A site that mixes exposed hydrophobic side chains with charged and hydroxyl-bearing loops asks a binder to cover nonpolar surface without stranding polar groups away from water. Such a site, on a thioredoxin-dependent peroxiredoxin from Alphaproteobacteria, was the target of a 64-residue helical minibinder. All structures and outcomes were computed, and none was measured in the laboratory.

Target sequence: MENHQMKPTLPLLCLGFFLGLALSSGGAWAALKLGDAAPDFAVEAAQGGREFPFSLAEALKKGPVVLYFYPKSFTSVCTQEAHEFAENIANFEAAGASVIGLSGDKIETQKEFSASECRDKFPVGADPSLSVAKVYDAAFNVPVMGAAFASRISYVISPEGKILYSYSDSSAEKHIENTLAVVRTWREQHKN

Starting binder sequence: NILHKIIYIITYYIIKYIFKELKRRRRENGGSKKDLIYLDNMEEVVMSEEGISYYTKLFLKLLA

Predicted structure:
């Protein structure tokens, strides 16, 4: 095995220091499961650079909601994910669903992100306390930074407030494909 | 300043290498898919501009 026999030097100390940065917190995490009640929430959200109060309960009156958590606006993966949801928003709407993304970013950041990367197509909400992410089991800590972030997890929530689907993956593309398939199946089972 | 920029670039590549090796070792040692997703999530935030800037400051303190 690669049992590196490194000479004790400054590079070894630097490597050991940075190894400590990436240590797993060791926590097992769990997403909410099929049939669980979706925790209600209200957050300040932004779409097309305009902020507004978002209420899950009000959104569910209009149809299923695709709620996706993501770690941080303007990272490459989060930007790709936002682009994919934006490109497919008409497909979600045709299935009767709406989309909202949540991260720990402040509302000022979400205003910029919604305009540039979500392309005015759907809102992103600000959850700087991570209170929503935590109740959805979608938060993780980075201890050295003294900070927490939302995990990349997508949920589909029925109009009755139940979790229909949860999906965790590092890659953005499957989040759109899988959630869209679920909302289309829901529509076939409940509406014409 | 120039020193900060140089240390920033060095920090970026060191952290990138560390995450590459941690993920490789987790795959080889039978790490769960959840563990790899966790590492990918952590890498995403640590490799952001704000994350690298934070670690660059820590690295500069250790060199002083």
């Amino acid at each position: 095995m690669e049992n590196h026999q490194m000479k004790p030097t400054l590079p070894l100390l630097c490597l050991g220091f940075f190894l400590g940065l990436a240590l797993s917190s060791g926590g097992a995490w769990a997403a909410l499961k099929l049939g669980d009640a979706a925790p209600d929430f209200a957050v300040e959200a932004a779409q097309g650079g305009r902020e507004f109060p978002f209420s899950l309960a009000e959104a569910l009156k209009k149809g299923p909601v695709v709620l996706y958590f993501y770690p941080k606006s303007f990272t490459s993966v989060c930007t790709q994910e936002a682009h994919e949801f934006a490109e497919n928003i008409a497909n979600f709407e045709a299935a009767g669903a709406s989309v909202i993304g949540l991260s720990g970013d402040k509302i000022e950041t979400q205003k910029e992100f919604s305009a540039s990367e979500c392309r005015d197509k759907f809102p992103v909400g600000a959850d700087p306390s991570l209170s929503v992410a935590k109740v959805y089991d979608a938060a993780f800590n980075v201890p050295v930074m003294g900070a927490a972030f939302a995990s990349r997890i997508s949920y589909v929530i029925s109009p009755e407030g139940k979790i229909l689907y949860s999906y965790s993956d590092s890659s953005a593309e499957k989040h759109i494909e899988n959630t869209l398939a679920v909302v289309r199946t829901w529509r076939e089972q409940h509406k014409n | 300043n120039i020193l900060h920029k140089i240390i920033y670039i060095i920090t970026y590549y060191i952290i990138k290498y560390i995450f590459k090796e941690l993920k490789r070792r987790r795959r080889e040692n039978g790490g769960s898919k959840k563990d790899l997703i966790y590492l990918d999530n952590m890498e995403e935030v640590v490799m952001s501009e704000e994350g690298i800037s934070y670690y660059t400051k820590l690295f500069l303190k250790l060199l002083a």

In the starting model, binder helix 2 lay across target Phe140, Val142 and Phe149 and the neighboring polar loops. Helix 3 met target Lys72, Val144 and Met145 and, along with helix 1, touched the target's hydrophobic N-terminal segment. Each mutant was made from and compared with the current lead, initially the starting design. All substitutions refer to the binder.

With p.Asp40Tyr, the binder's engagement with the target was predicted to be preserved. Asp40, in helix 2, had rested against target Ser170 and hydrogen-bonded to it. Tyrosine kept the contact without the bond, while binder Met42 gained a contact with target Phe140. The substitution was not carried forward.

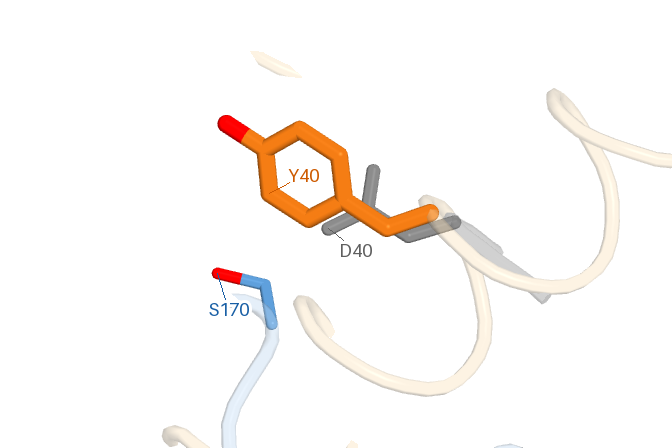
The p.Asp40Tyr substitution beside target Ser170, with the old side chain in gray, the new one in orange and the target in blue. Here and below, any dashes link polar atoms that lie close in one sampled model; some don't hold up in repeat predictions, and the text doesn't count them.

All told, the p.Met42Leu mutant bound about as well as the current lead in the model. Leucine maintained this helix 2 position's contact with target Val142 and added target Leu23, while binder Tyr38 reached target Gly26. Either nonpolar side chain seemed adequate, and methionine was retained.

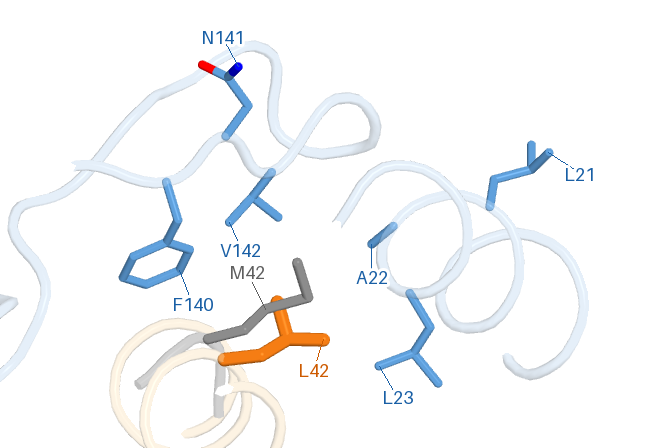
The p.Met42Leu substitution near target Leu23, Phe140 and Val142.

Predicted engagement by the p.Lys34Ile mutant persisted essentially unchanged. Lys34, in helix 2, had only grazed target Trp29, whereas isoleucine settled against it and the binder shifted position. A branched hydrocarbon is a reasonable partner for an indole ring, but the pairing brought no net benefit and was not kept.

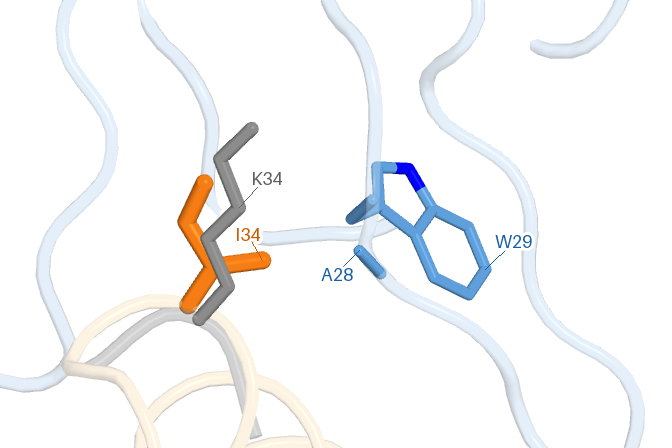
The p.Lys34Ile substitution with target Ala28 and Trp29.

Within the binder, p.Asp40Ser did not appreciably alter computed affinity. Serine lost the hydrogen bond to target Ser170 and scarcely reached that residue; elsewhere, binder Tyr55 picked up target Phe18. Together with the tyrosine result, this suggested that the bond was dispensable. The current lead stood.

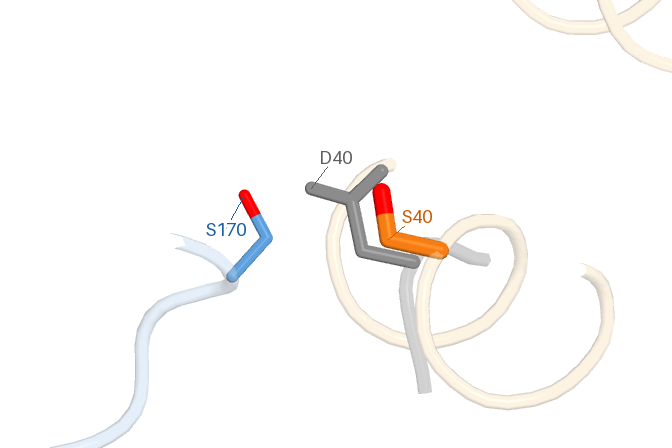
The p.Asp40Ser substitution next to target Ser170.

When the binder took on p.Val45Trp, its predicted engagement was severely impaired. Val45, in helix 2, had nestled against target Phe140 and Phe149. The mutant could not be placed reliably on the target and was discarded. The indole was probably too large for the space that valine had occupied.

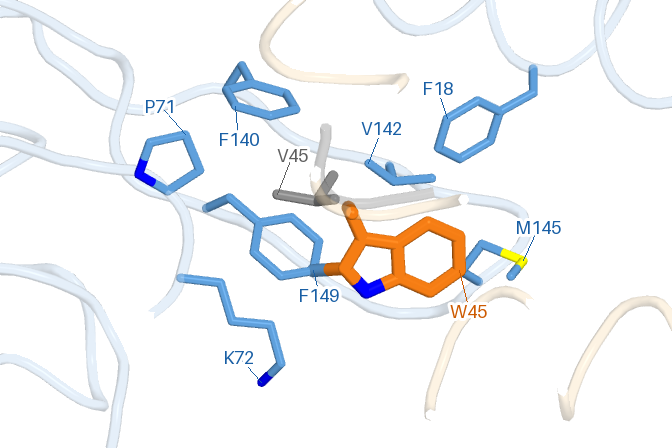
The p.Val45Trp substitution among target Pro71, Lys72, Phe140, Met145 and Phe149.

Overall, the p.Arg26Val/p.Ile37Leu/p.Glu44Leu mutant was predicted to bind far more weakly, and it was rejected. Binder Arg26, in helix 1, had lacked a steady partner, and Ile37, in helix 2, had touched target Ser168 and Asp169. Binder Glu44 had formed a salt bridge with target Arg152 and hydrogen bonds to target Thr75 and the Cys78 backbone. Leucine can make none of these bonds, a plausible cause, but the substitution was not isolated and the mutant's placement was uncertain.

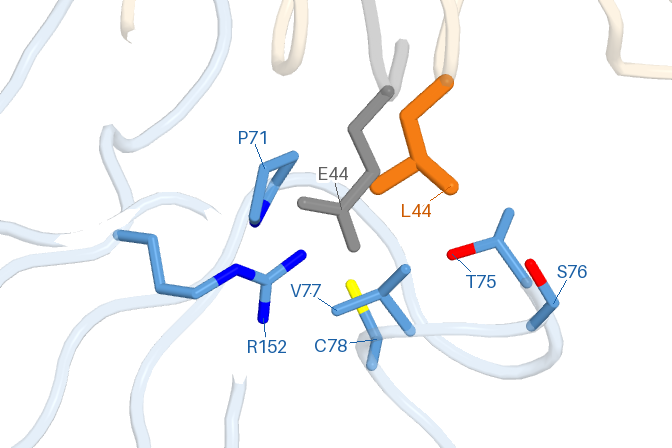
The p.Glu44Leu substitution near target Thr75, Val77, Cys78 and Arg152.

Modelled engagement by the p.Phe59Pro mutant stayed about level. Phe59, in helix 3, had leaned on target Cys14; proline found no lasting partner, and binder Tyr38 gained target Gly26. Because proline removes the aromatic ring and tends to disrupt helices, its tolerance suggested that this end of the helix contributed little. It was not adopted.

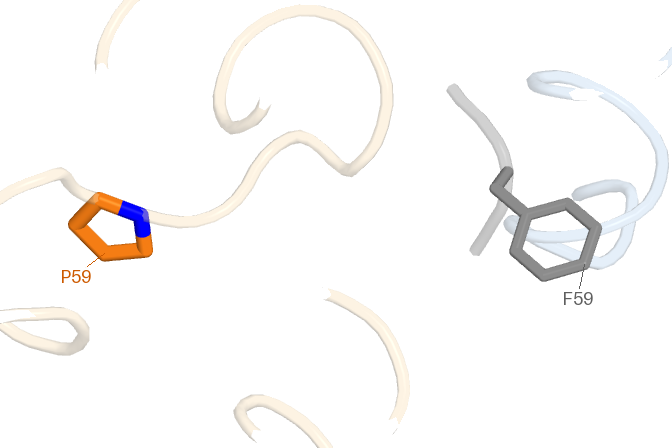
The p.Phe59Pro substitution, with the old binder laid onto the new pose and no target residue close enough to be drawn.

The p.Asp40Tyr/p.Val46Trp/p.Tyr54Asn change decreased predicted affinity and was set aside. Binder Val46, in helix 2, had brushed target Val142 and Met145, while binder Tyr54, in helix 3, had covered target Val144 and Met145 and hydrogen-bonded to the Val144 backbone. No dependable arrangement emerged for the mutant. Since p.Asp40Tyr alone had been neutral, crowding by tryptophan or loss of the ring at position 54 seemed likelier causes, though they could not be separated.

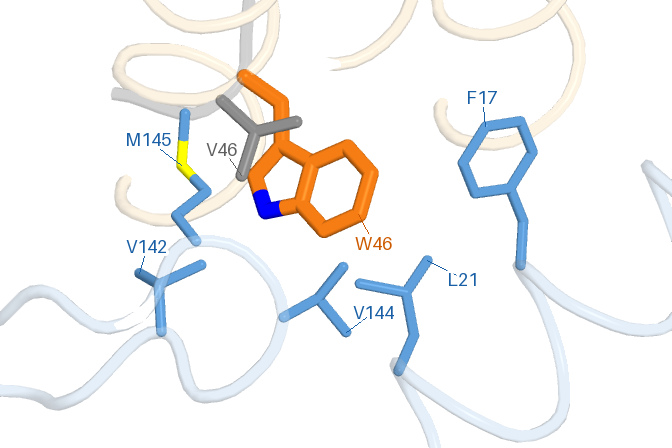
The p.Val46Trp substitution with target Val142, Val144 and Met145.

With p.Leu22Met/p.Val45Lys/p.Tyr55Leu, engagement was expected to be greatly impaired. Binder Leu22, in helix 1, had touched target Ala22, and binder Tyr55, in helix 3, had met target Leu21, Val144 and Met145. Putting a long, charged lysine where valine had faced the target's phenylalanines was plausibly costly, but the mutant had no trustworthy binding geometry and no single substitution could be blamed. None was kept.

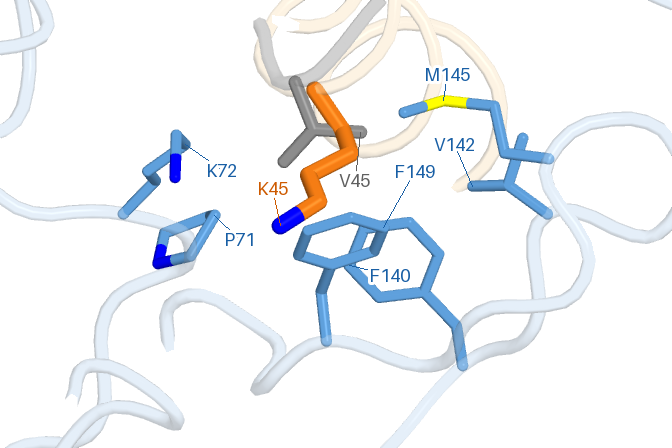
The p.Val45Lys substitution, laid onto the earlier design's pose, near target Lys72, Phe140 and Phe149.

On balance, the p.Arg26Ala mutant was computed to bind no differently. Neither side chain at this helix 1 position made steady contact with the target. The binder nevertheless moved, separating its Ile18 from target Phe18 and breaking the hydrogen bond from its Asn41 to the target Arg152 backbone. Arginine was retained.

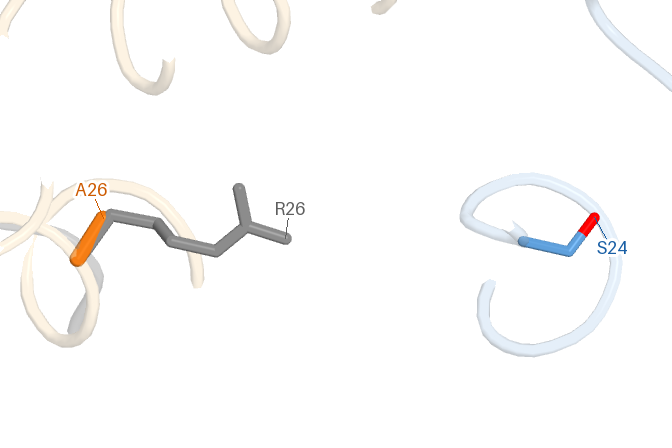
The p.Arg26Ala substitution with target Ser24.

Predicted engagement by the p.Tyr55Phe mutant intensified. The ring stayed on target Val144 and Met145 and exchanged target Leu21 for Phe17, although binder Tyr54 no longer lay against target Val144. Removing the hydroxyl may have spared the cost of holding a polar group in nonpolar surroundings. This mutant became the current lead.

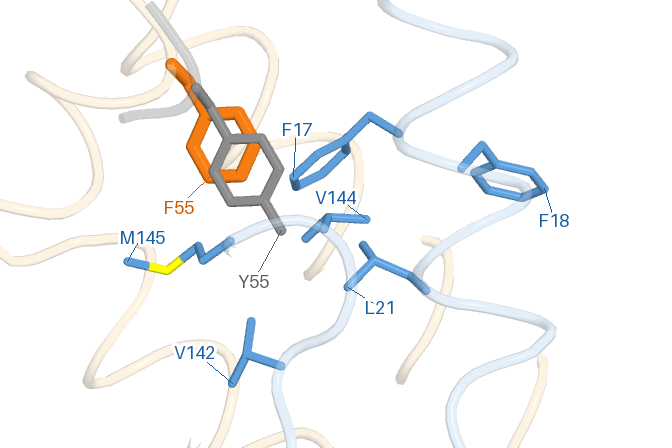
The p.Tyr55Phe substitution among target Phe17, Leu21, Val144 and Met145.

Within the binder, p.Ile15Leu/p.Ile18Glu/p.Phe59Leu left computed affinity about the same. In the current lead, Ile15 and Ile18 of helix 1 had rested on target Phe17, and binder Phe59 on target Leu13. None of the replacements held a steady contact, suggesting that these interactions with the N-terminal segment mattered little. The mutant was not carried forward.

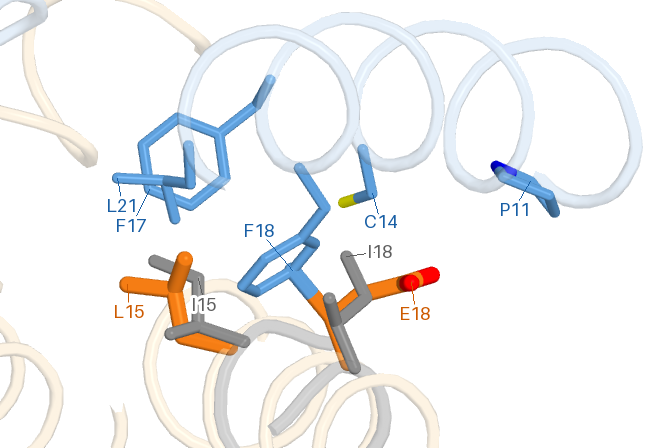
The p.Ile15Leu/p.Ile18Glu substitutions near target Cys14, Phe17, Phe18 and Leu21.

Once the binder acquired p.Lys34Glu/p.Glu50Asp/p.Phe55Tyr, its modelled engagement was impaired. Position 34 lost its glancing contact with target Trp29 and Ala30, while Asp50, in helix 3, preserved glutamate's salt bridge to target Lys72. The restored tyrosine kept target Val144 but lost Phe17 and Met145. Binder Tyr54 regained target Val144, and binder Tyr38 lost a hydrogen bond to the target Asn141 backbone. Reversing the earlier gain at position 55 probably contributed, although the other substitutions could not be excluded. The current lead was unchanged.

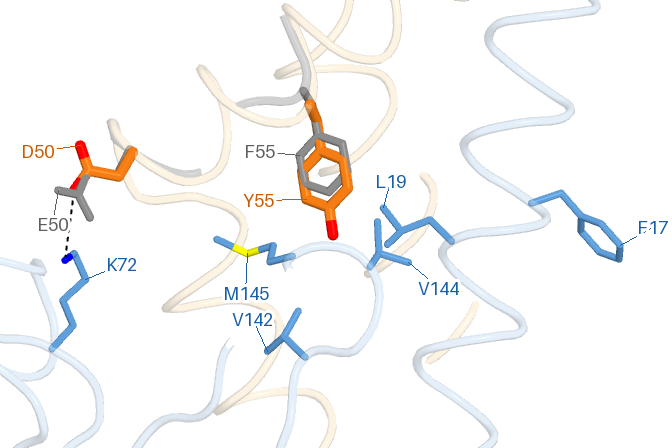
The p.Glu50Asp/p.Phe55Tyr substitutions with target Phe17, Lys72, Val144 and Met145.

All told, the p.Val45Ile mutant was predicted to bind more weakly. Isoleucine kept valine's contacts with target Phe140 and Phe149 and also reached target Pro71, Lys72 and Met145. Wider contact therefore did not mean a better fit. Taken with the tryptophan and lysine mutants, this suggested a tight space in which even one added carbon could disturb the seating of helix 2. Valine stayed.

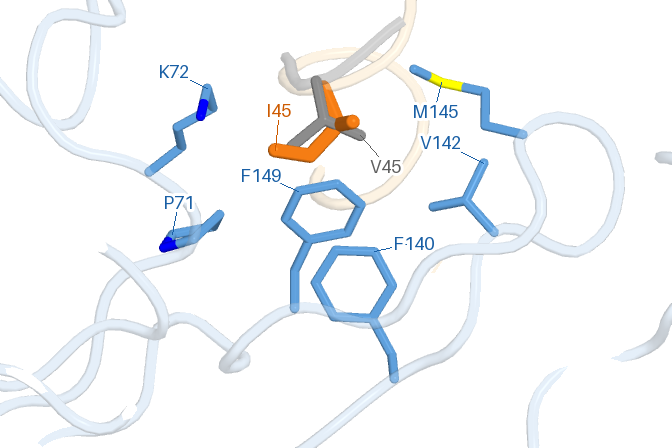
The p.Val45Ile substitution among target Pro71, Lys72, Phe140, Met145 and Phe149.

Computed engagement by the p.Ile37Asn/p.Asn41Arg/p.Tyr54Phe mutant persisted at about the same level. Binder Asn37 replaced isoleucine's nonpolar contacts on the target loop with hydrogen bonds to target Asp169 and Ser170. Binder Arg41 kept target Phe140 and added Trp29, and binder Phe54 kept target Met145 and added Val144. The binder shifted, bringing helix 1 against target Phe18 and Ala22, but its Tyr38 lost hold of target Phe140 and Asn141, and its Glu44 lost the bond to the target Cys78 backbone. Gains and losses may have cancelled, and the mutant was not adopted.

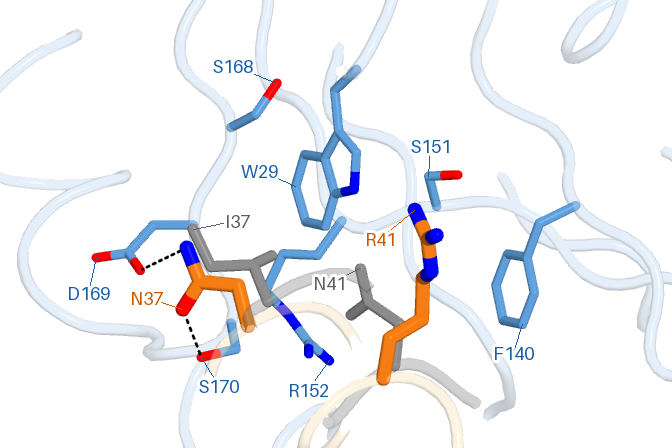
The p.Ile37Asn/p.Asn41Arg substitutions near target Trp29, Phe140, Asp169 and Ser170.

The p.Asn41Gln change increased the binder's predicted affinity. In the current lead, Asn41 of helix 2 had contacted only target Phe140. Glutamine kept that contact, touched target Ser151 and hydrogen-bonded to the target Arg152 backbone, while binder Ile37 parted from target Ser168. The extra methylene probably let the amide reach a backbone partner that asparagine had held only in some models. This mutant, which also carried Phe55, became the current lead.

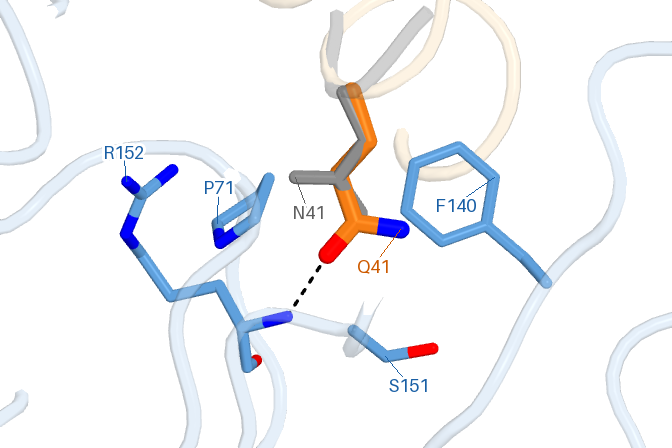
The p.Asn41Gln substitution with target Pro71, Phe140, Ser151 and Arg152.

When the binder took on p.Ile15Leu/p.Ile37Asp/p.Glu50Asp, its engagement was predicted to be enhanced. Like isoleucine, binder Asp37 lay against target Asp169 and Ser170, but it also hydrogen-bonded to the serine. Its carboxylate sat near that of target Asp169, a potential repulsion perhaps offset by a new salt bridge from binder Lys33 to that target residue. Binder Leu15 lost target Phe17, binder Asp50 kept the bridge to target Lys72, and binder Gln41 traded target Ser151 for Ser170. The new polar interactions offered a plausible explanation, though no substitution was isolated. All three were carried forward.

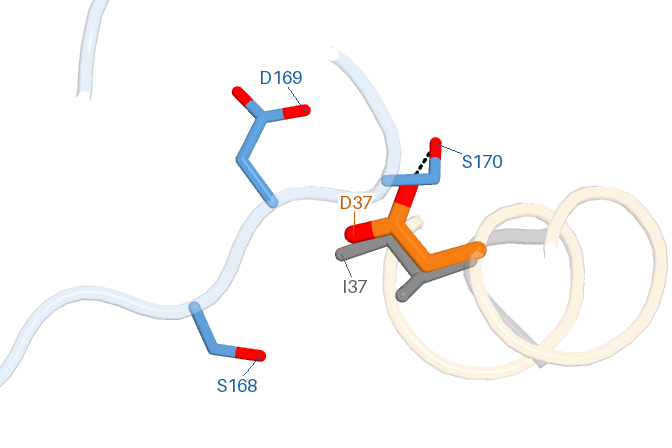
The p.Ile37Asp substitution beside target Ser168, Asp169 and Ser170.

This last mutant was the best design overall and differed from the start by p.Ile15Leu/p.Ile37Asp/p.Asn41Gln/p.Glu50Asp/p.Tyr55Phe. It was predicted to engage the target far better than the starting design, through a confidently modelled interface.

Final binder sequence: NILHKIIYIITYYILKYIFKELKRRRRENGGSKKDLDYLDQMEEVVMSEDGISYFTKLFLKLLA

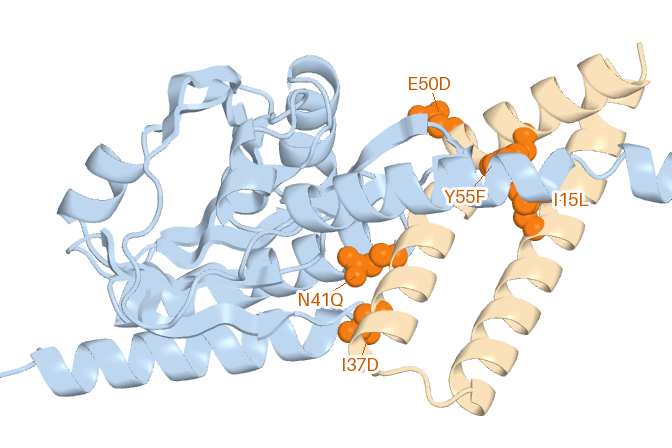
The final complex, with the target in pale blue, the binder in pale orange and the side chains that differ from the start as orange spheres.

The predictions favored an interface carried by binder helix 2 and the early part of helix 3. Its nonpolar portion called for a compact valine at position 45 against target Phe149, and phenylalanine rather than tyrosine at position 55 against target Val144 and Met145. These were flanked by binder Tyr38 on target Phe140, methionine or leucine at position 42 on target Val142, and an aromatic ring at position 54 on target Met145.

Among the polar positions, the models favored glutamine at 41, long enough to reach the target Arg152 backbone. The best design also kept glutamate at 44 for target Thr75, Cys78 and Arg152, an acidic side chain at 50 for target Lys72, and binder Lys33 and Asp37 facing target Asp169 and Ser170. Binder positions 15, 18, 26, 34, 40 and 59 each tolerated at least one replacement. The predictions argued against enlarging Val45 or restoring the hydroxyl at position 55 and, less certainly because the evidence came from combined substitutions, against placing a charge at 45, removing the carboxylate at 44, or pairing added bulk at 46 with loss of the ring at 54.